Engineer: How does a binder cover exposed aromatic rings while accommodating the charged side chains beside them? That is the problem at this site on a DUF5648 domain-containing protein from a Betaproteobacteria bacterium.

The target is: MEFVETFLGSIFQRTGLFFHAFANQAAAPASALPVCRFYASANVMINSHFYSATQTECQFVANAYPGIWALESAAAFYVLVPDANGVCQGGTIPVHRFFNNRRDANHRYSNDLSVRRAMINRAWVPEGNGANGVVFCSAI

The starting nanobody is: QVQLVESGGGLVQPGRSLRLSCAASGYTYSFTYMAWYRQAPGKQRELVASIFHGVFTKYADSVKGRFTISRDNGKNTVYLQMNSLKPEDTAVYYCNVGLDDYWGQGTQVTVSS

Folding the sequences together gives this model.
């Protein structure tokens, strides 16, 4: 599954794209936050997942849109997060989130700025903090 | 600093229309949640309309079919088109963005004959 990430130890990986995450709270620094995971159930052919490290967003999606996003885990893994301006701490790189702006609710993630430019050119909506839309911070 | 600036309020006759705008300034990221609330004197603030991910909208029953929430894609500006205004729509209207409780100062809407 090209957009489904899997863990290998403390490294969150998928074919061709990966970022560093922590499998559980014990493995994570104190500043890392839990990431909720939802399955986009409106169109199972897309096989899309939605991830958020923002607890208020996680709770809002679960309560307000259960027919669109089905909650799979409240804490699938733990990540470092950017500040309000989208700045990641030293030794980490930004991870970007994109939404297809459609009711079938497809999200994509990348740590590559050229991918970000291509997604925006295809009318995907960047989400997250700062000018570049940062949602997670990944160790390199 | 995030600052929200509402505009478009005013005094209008019943049956007329107004268009409210709320623009975020002082930062550049895209909010996934944007909403309009209103508060009439002596009443609790109530949700009027919300838009999530630019496409999932919700409306209060009292405004459904008359009001339309929308946003500019890729911008932090949200709109409320208010048609067929009634005296009971009289309130201060507040913009809310980000689920992080960023609120504007409000714009007065008065509907009176």
């Amino acid at each position: 599954m090209e957009f489904v990430e899997t863990f290998l130890g403390s490294i969150f990986q998928r074919t061709g794209l990966f970022f560093h995450a922590f499998a559980n709270q014990a493995a994570a620094p104190a500043s890392a936050l839990p990431v909720c995971r939802f399955y986009a159930s409106a169109n199972v052919m897309i096989n899309s997942h939605f991830y958020s490290a923002t607890q208020t967003e996680c709770q809002f999606v679960a309560n307000a849109y259960p027919g669109i996003w089905a909650l799979e885990s409240a804490a699938a893994f733990y990540v470092l997060v950017p500040d309000a301006n989208g700045v990641c701490q030293g030794g980490t790189i930004p991870v970007h989130r994109f939404f297809n702006n459609r009711r079938d609710a497809n999200h994509r993630y990348s740590n590559d700025l050229s991918v970000r430019r291509a997604m925006i050119n295809r009318a995907w909506v960047p989400e997250g903090n700062g000018a570049n839309g940062v949602v997670f911070c990944s160790a390199i | 600093q995030v600052q929200l600036v509402e505009s478009g309020g005013g005094l209008v006759q019943p049956g007329r229309s107004l268009r409210l705008s709320c623009a975020a300034s002082g930062y550049t990221y895209s909010f996934t949640y944007m909403a309009w609330y209103r508060q009439a004197p002596g009443k609790q603030r109530e949700l009027v309309a919300s838009i999530f991910h630019g496409v999932f909208t919700k409306y209060a029953d009292s405004v459904k079919g008359r009001f339309t929430i929308s946003r500019d894609n890729g911008k932090n500006t949200v709109y409320l088109q208010m048609n067929s205004l009634k005296p009971e729509d009289t309130a201060v209207y507040y913009c809310n963005v980000g689920l992080d409780d960023y609120w504007g100062q409000g714009t007065q809407v008065t509907v009176s004959s």

Analyst: Every structure and outcome here is a computed prediction about the interface, not a measurement. Numbering is sequential along each chain, without an antibody scheme. Mutations are always in the binder, and each variant is built from and compared with the incumbent, the best design so far.

Engineer: What about Y to L at position 29, F to G at 56 and K to L at 58?

Analyst: Y29 lies on target loop residues G128 to G130, F56 on target Y65, I68, W69, F99 and R103, and K58 on target A64 and Y65. Predicted binding is greatly reduced, with no reliable pose. Losing the ring may leave a gap, though no mutation is isolated.

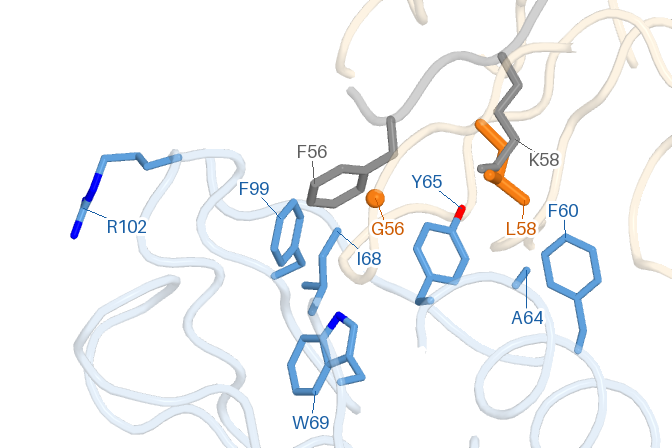
F to G at position 56 and K to L at 58 near target Y65, with old side chains gray, new ones orange and target residues blue. Dashes in these pictures mark polar contacts in a single prediction; the text counts only contacts that most of the models share.

Engineer: And F to L at position 56, K to S at 58 and L to F at 99?

Analyst: Besides those CDR2 contacts, this alters CDR3, where L99 meets target helix residues E57 and F60. Predicted binding is sharply reduced, and the binder's placement is uncertain. Leucine may substitute poorly for the ring, but either accompanying mutation could matter.

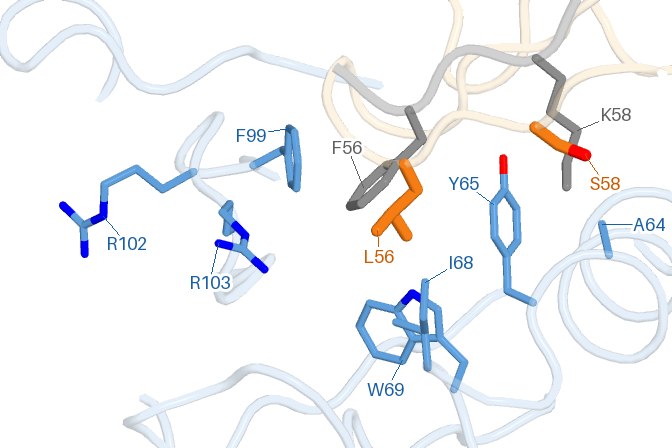
F to L at position 56 and K to S at 58, near target A64, Y65 and W69.

Engineer: Y to H at position 29, F to E at 56 and D to S at 100?

Analyst: Y29 covers the target loop, F56 sits among target aromatics, and D100 grazes target T56. The result is much reduced predicted binding, without a dependable pose. Burying a carboxylate at 56 is one plausible cost.

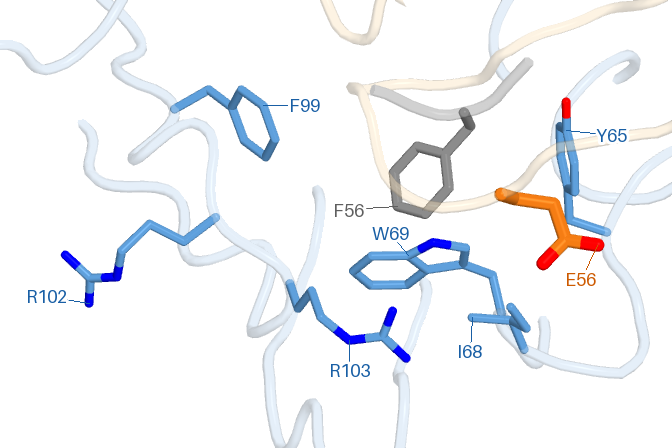
F to E at position 56, near target Y65, W69 and F99.

Engineer: What does H to K at position 53 do?

Analyst: H53, in CDR2, touches target W69, F99 and H107 and hydrogen-bonds to E127. Predicted binding is improved, making this the incumbent. Lysine lies along target F50, W69 and F99, hydrogen-bonds to H107 and forms a salt bridge with E127. Its hydrocarbon stem probably suits the rings while its charged tip pairs with the acid, outweighing repulsion from nearby target R97.

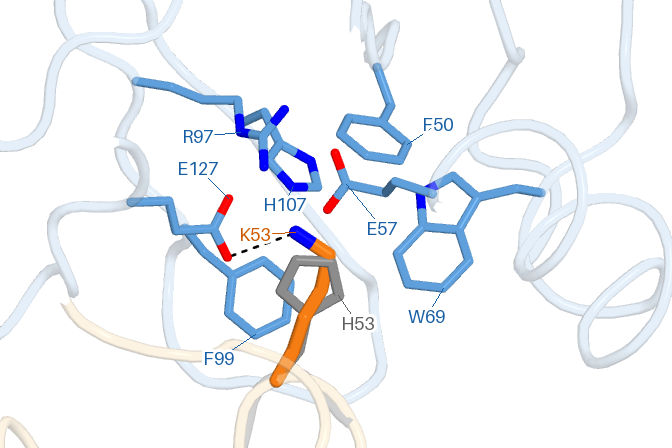
H to K at position 53, among target F50, R97, H107 and E127.

Engineer: Y to T at position 29, F to M at 56 and K to M at 58?

Analyst: Y29 now touches target N129 and G130, F56 keeps its contacts, and K58 hydrogen-bonds to the backbone of target A64. Predicted binding is reduced. T29 only brushes the loop, M56 loses target F99, and M58 retains packing without the hydrogen bond. Any of these losses could contribute.

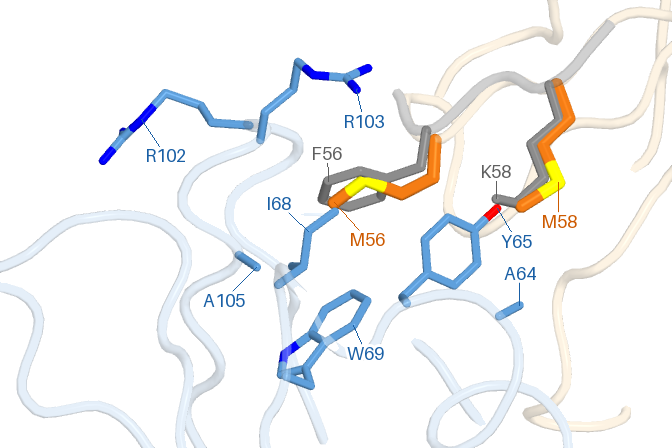
F to M at position 56 and K to M at 58, near target A64, Y65 and W69.

Engineer: Consider Y to D at position 29, T to D at 32 and F to V at 56.

Analyst: Y29 and F56 start as before, and T32 rests against target E127. Predicted binding is heavily reduced, leaving no trustworthy pose. Aspartate may repel that glutamate, and valine offers less surface than phenylalanine.

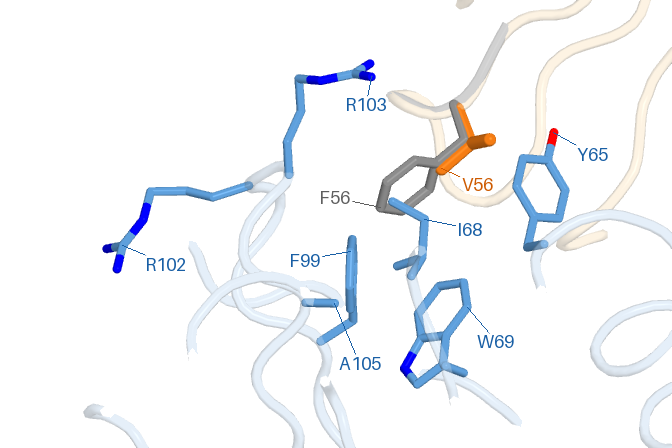
F to V at position 56, overlaid on the incumbent's pose near target Y65 and W69.

Engineer: How about Y to M at position 33, F to L at 52 and F to W at 56?

Analyst: Y33 touches target F60. F52 contacts target F60 and V61, and shares target Y65 and W69 with binder F56. Predicted binding is greatly reduced and the pose unresolved. All three replacements are hydrophobic, suggesting that shape matters too.

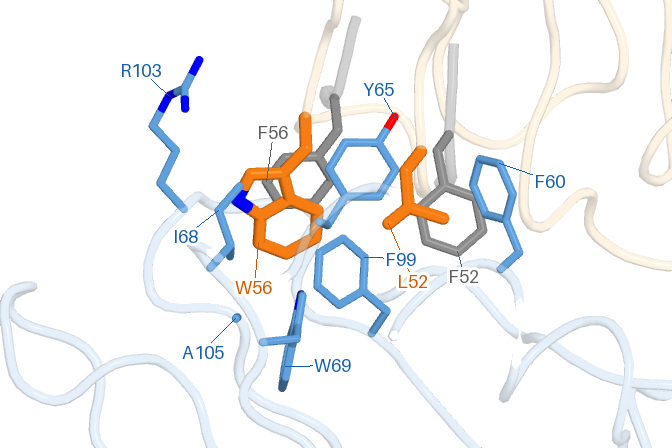
F to L at position 52 and F to W at 56, near target F60, Y65 and W69.

Engineer: And F to K at position 52 alone?

Analyst: F52 nestles between the target helix and W69. Predicted binding is severely reduced, with no convincing placement. The likely cost is trading a flat ring for a charge in nonpolar surroundings.

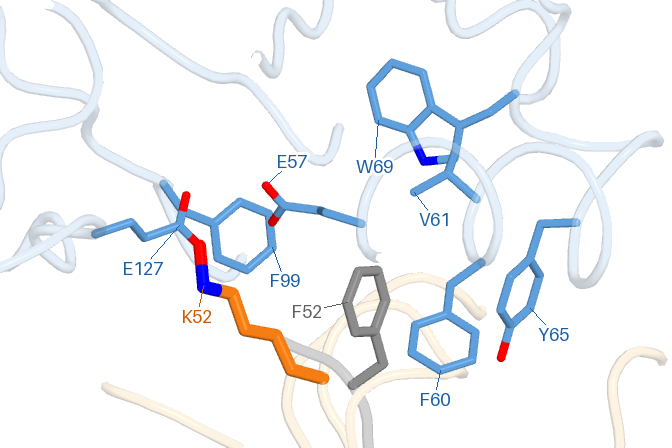
F to K at position 52, near target F60, V61 and W69.

Engineer: Y to F at position 29, F to E at 52 and L to T at 99?

Analyst: Y29 meets the target loop, F52 the hydrophobic patch, and L99 target T56, E57 and F60. Here predicted binding is much reduced, and the new contacts are uncertain. Position 52 may dislike either charge, although glutamate is not isolated.

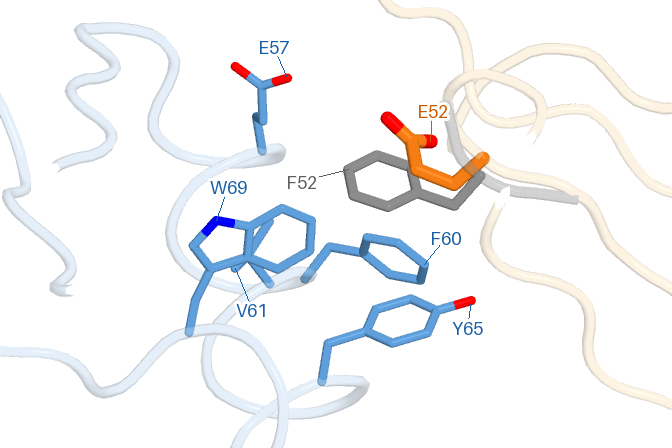
F to E at position 52, overlaid on the incumbent's pose near target E57 and F60.

Engineer: What of F to H at position 52, K to Y at 53 and V to Y at 55?

Analyst: F52 covers that patch, K53 pairs with target E127, and V55 touches target F99 and N101. Predicted binding is sharply reduced, and no reliable pose emerges. Added polarity at 52, a lost salt bridge and crowding are all possible causes.

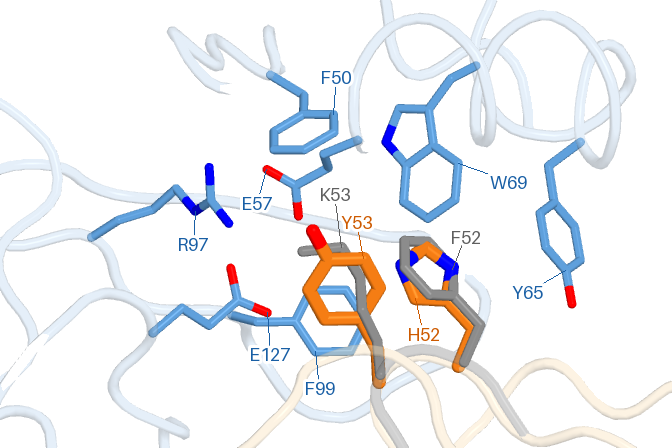
F to H at position 52 and K to Y at 53, overlaid on the incumbent's pose near target W69 and E127.

Engineer: F to E at position 56 by itself?

Analyst: F56 spans target Y65, I68, W69, F99 and R103. This mutation alone leaves predicted binding greatly reduced and the pose in doubt. Nearby target arginines apparently cannot compensate for replacing the ring with an acid.

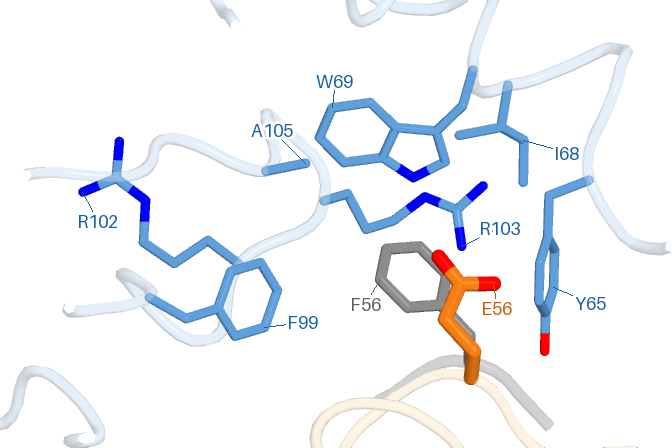
F to E at position 56, near target W69, R102 and R103.

Engineer: T to I at position 32?

Analyst: T32 leans on target E127. Predicted binding is essentially unchanged, so the incumbent keeps threonine. Isoleucine just skims target E57, R97 and E127, charged neighbors that probably offer little hydrophobic reward.

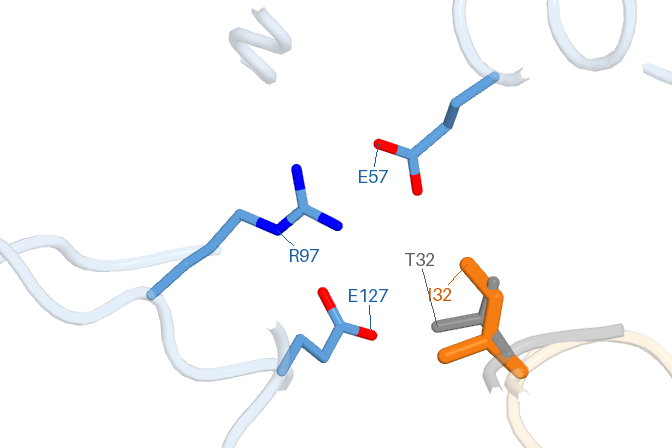
T to I at position 32, near target E57, R97 and E127.

Engineer: Y to T at position 29, S to R at 30 and V to I at 55?

Analyst: Y29 contacts target N129 and G130, S30 grazes target G128, and V55 meets target F99 and N101. Predicted binding is improved, and all three mutations join the incumbent. T29 touches target N129 and hydrogen-bonds to the backbone of A84, while R30 reaches target V125. I55 contacts target F99, R102 and R103, keeping a backbone hydrogen bond to R103. The new bond and extra packing may both help, but credit cannot be divided.

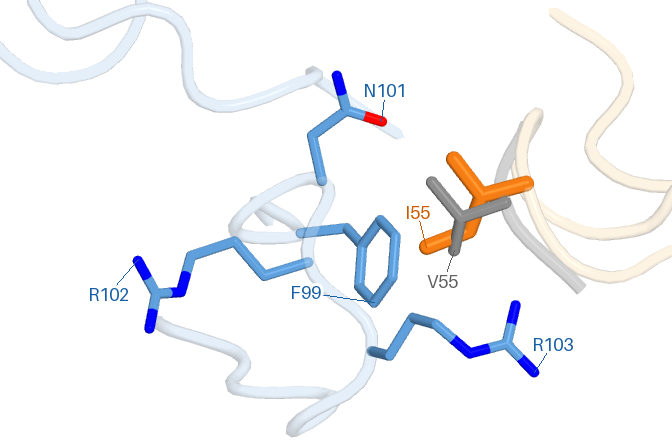
V to I at position 55, near target F99, R102 and R103.

Engineer: Take R to S at position 30, K to H at 53 and L to Y at 99.

Analyst: R30 touches target V125, K53 pairs with target E127, and L99 meets the target helix. Predicted binding is greatly reduced. Hydrogen bonds form from S30 to the backbone of target P126, from H53 to target H107 and E127, and from Y99 to target E57. However, the salt bridge disappears, binder T28 loses target G130, and binder F56 loses target F99. Those losses seem to outweigh the gains.

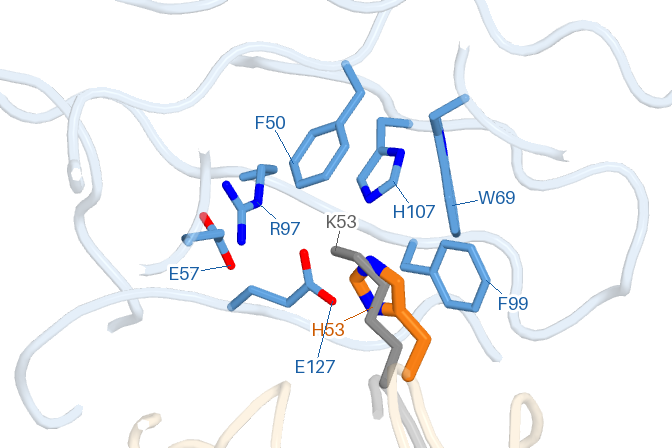
K to H at position 53, near target F99, H107 and E127.

Engineer: K to Y at position 53, F to N at 56 and L to T at 99?

Analyst: K53 and F56 share target W69 and F99, while L99 touches target E57 and F60. Predicted binding is heavily reduced, without a credible pose. Removing both the salt bridge and nonpolar surface is probably costly.

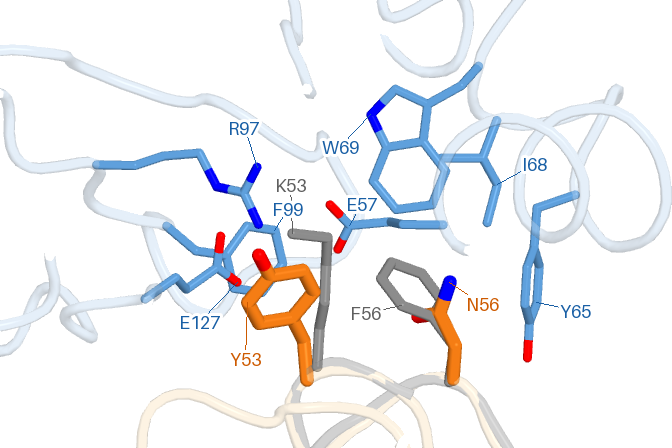
K to Y at position 53 and F to N at 56, overlaid on the incumbent's pose near target W69 and E127.

Engineer: And T to V at position 28, F to L at 52 and L to Y at 99?

Analyst: T28 touches target G130 and bonds backbone to backbone with A131, while F52 and L99 share target F60. This gives much reduced predicted binding and an uncertain arrangement. Leucine may underfill the space at 52, though its effect is not separable.

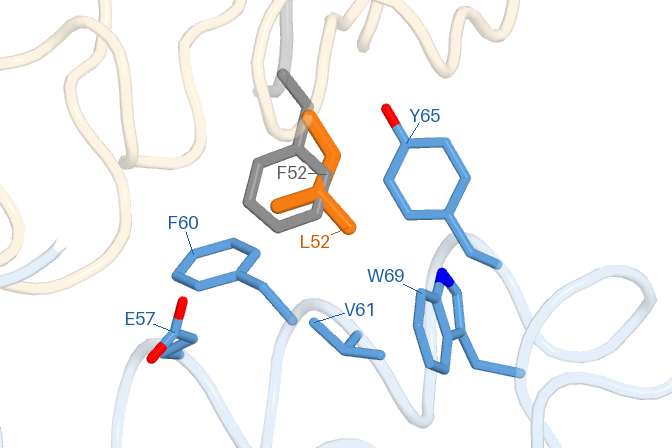
F to L at position 52, near target F60, Y65 and W69.

Engineer: T to R at position 32, with F to L at 52 and L to Y at 99?

Analyst: T32 adjoins target E127, and the other two meet the helix. Again predicted binding is sharply reduced, with no dependable pose. The two mutations shared with the previous variant are suspects, and arginine brings no rescue.

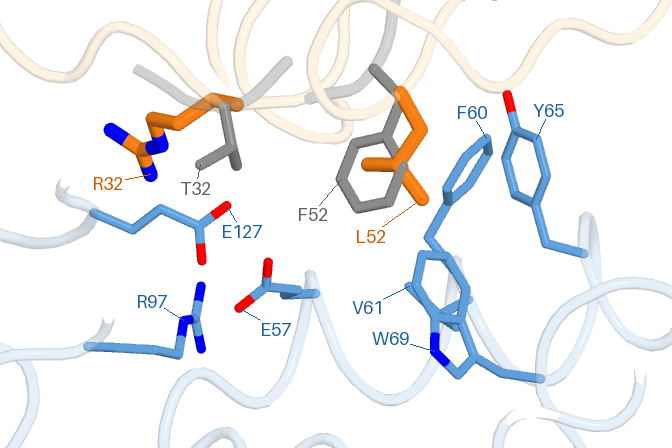
T to R at position 32 and F to L at 52, near target F60, R97 and E127.

Engineer: Y to W at position 33?

Analyst: Y33 rests on target F60. Predicted binding is reduced. Tryptophan touches the same residue, so the contacts do not explain the decline.

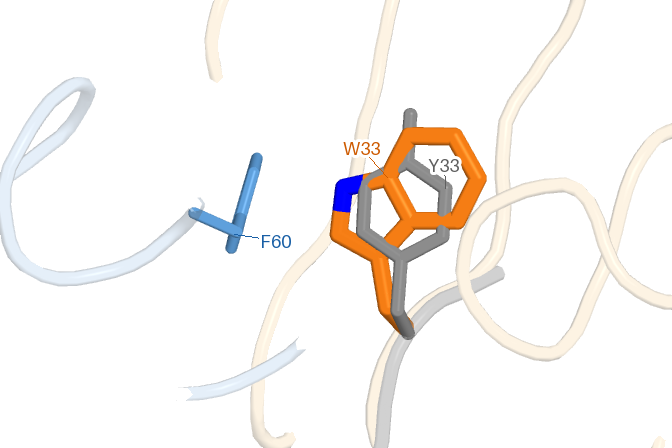
Y to W at position 33, beside target F60.

Engineer: Which design is best overall?

Analyst: It carries Y to T at position 29, S to R at 30, H to K at 53 and V to I at 55. Predicted binding is greatly improved over the start, with moderate confidence in the modelled interface.

Its sequence is: QVQLVESGGGLVQPGRSLRLSCAASGYTTRFTYMAWYRQAPGKQRELVASIFKGIFTKYADSVKGRFTISRDNGKNTVYLQMNSLKPEDTAVYYCNVGLDDYWGQGTQVTVSS

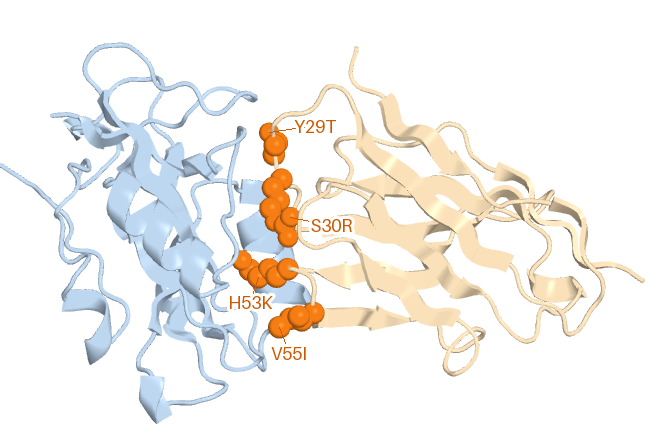
The whole final complex, target pale blue and binder pale orange, with side chains that differ from the start as orange spheres.

Engineer: What does this target want from a binder?

Analyst: The predictions favor a CDR2 core with phenylalanines at 52 and 56 against target Y65 and W69, and lysine at 53 reaching past aromatic rings to target E127. Around that core they favor tyrosine over tryptophan at 33, and binder T29, R30 and I55 as a set. Binder K58 and L99 contact the target helix, though neither is varied alone, and position 32 tolerates isoleucine without gain.

The clearest things to avoid are lysine at 52 and glutamate at 56, both charges among nonpolar neighbors. Other replacements of those rings, even hydrophobic ones, and loss of the lysine at 53 also accompany reduced predicted binding, but that evidence comes only from combined mutations.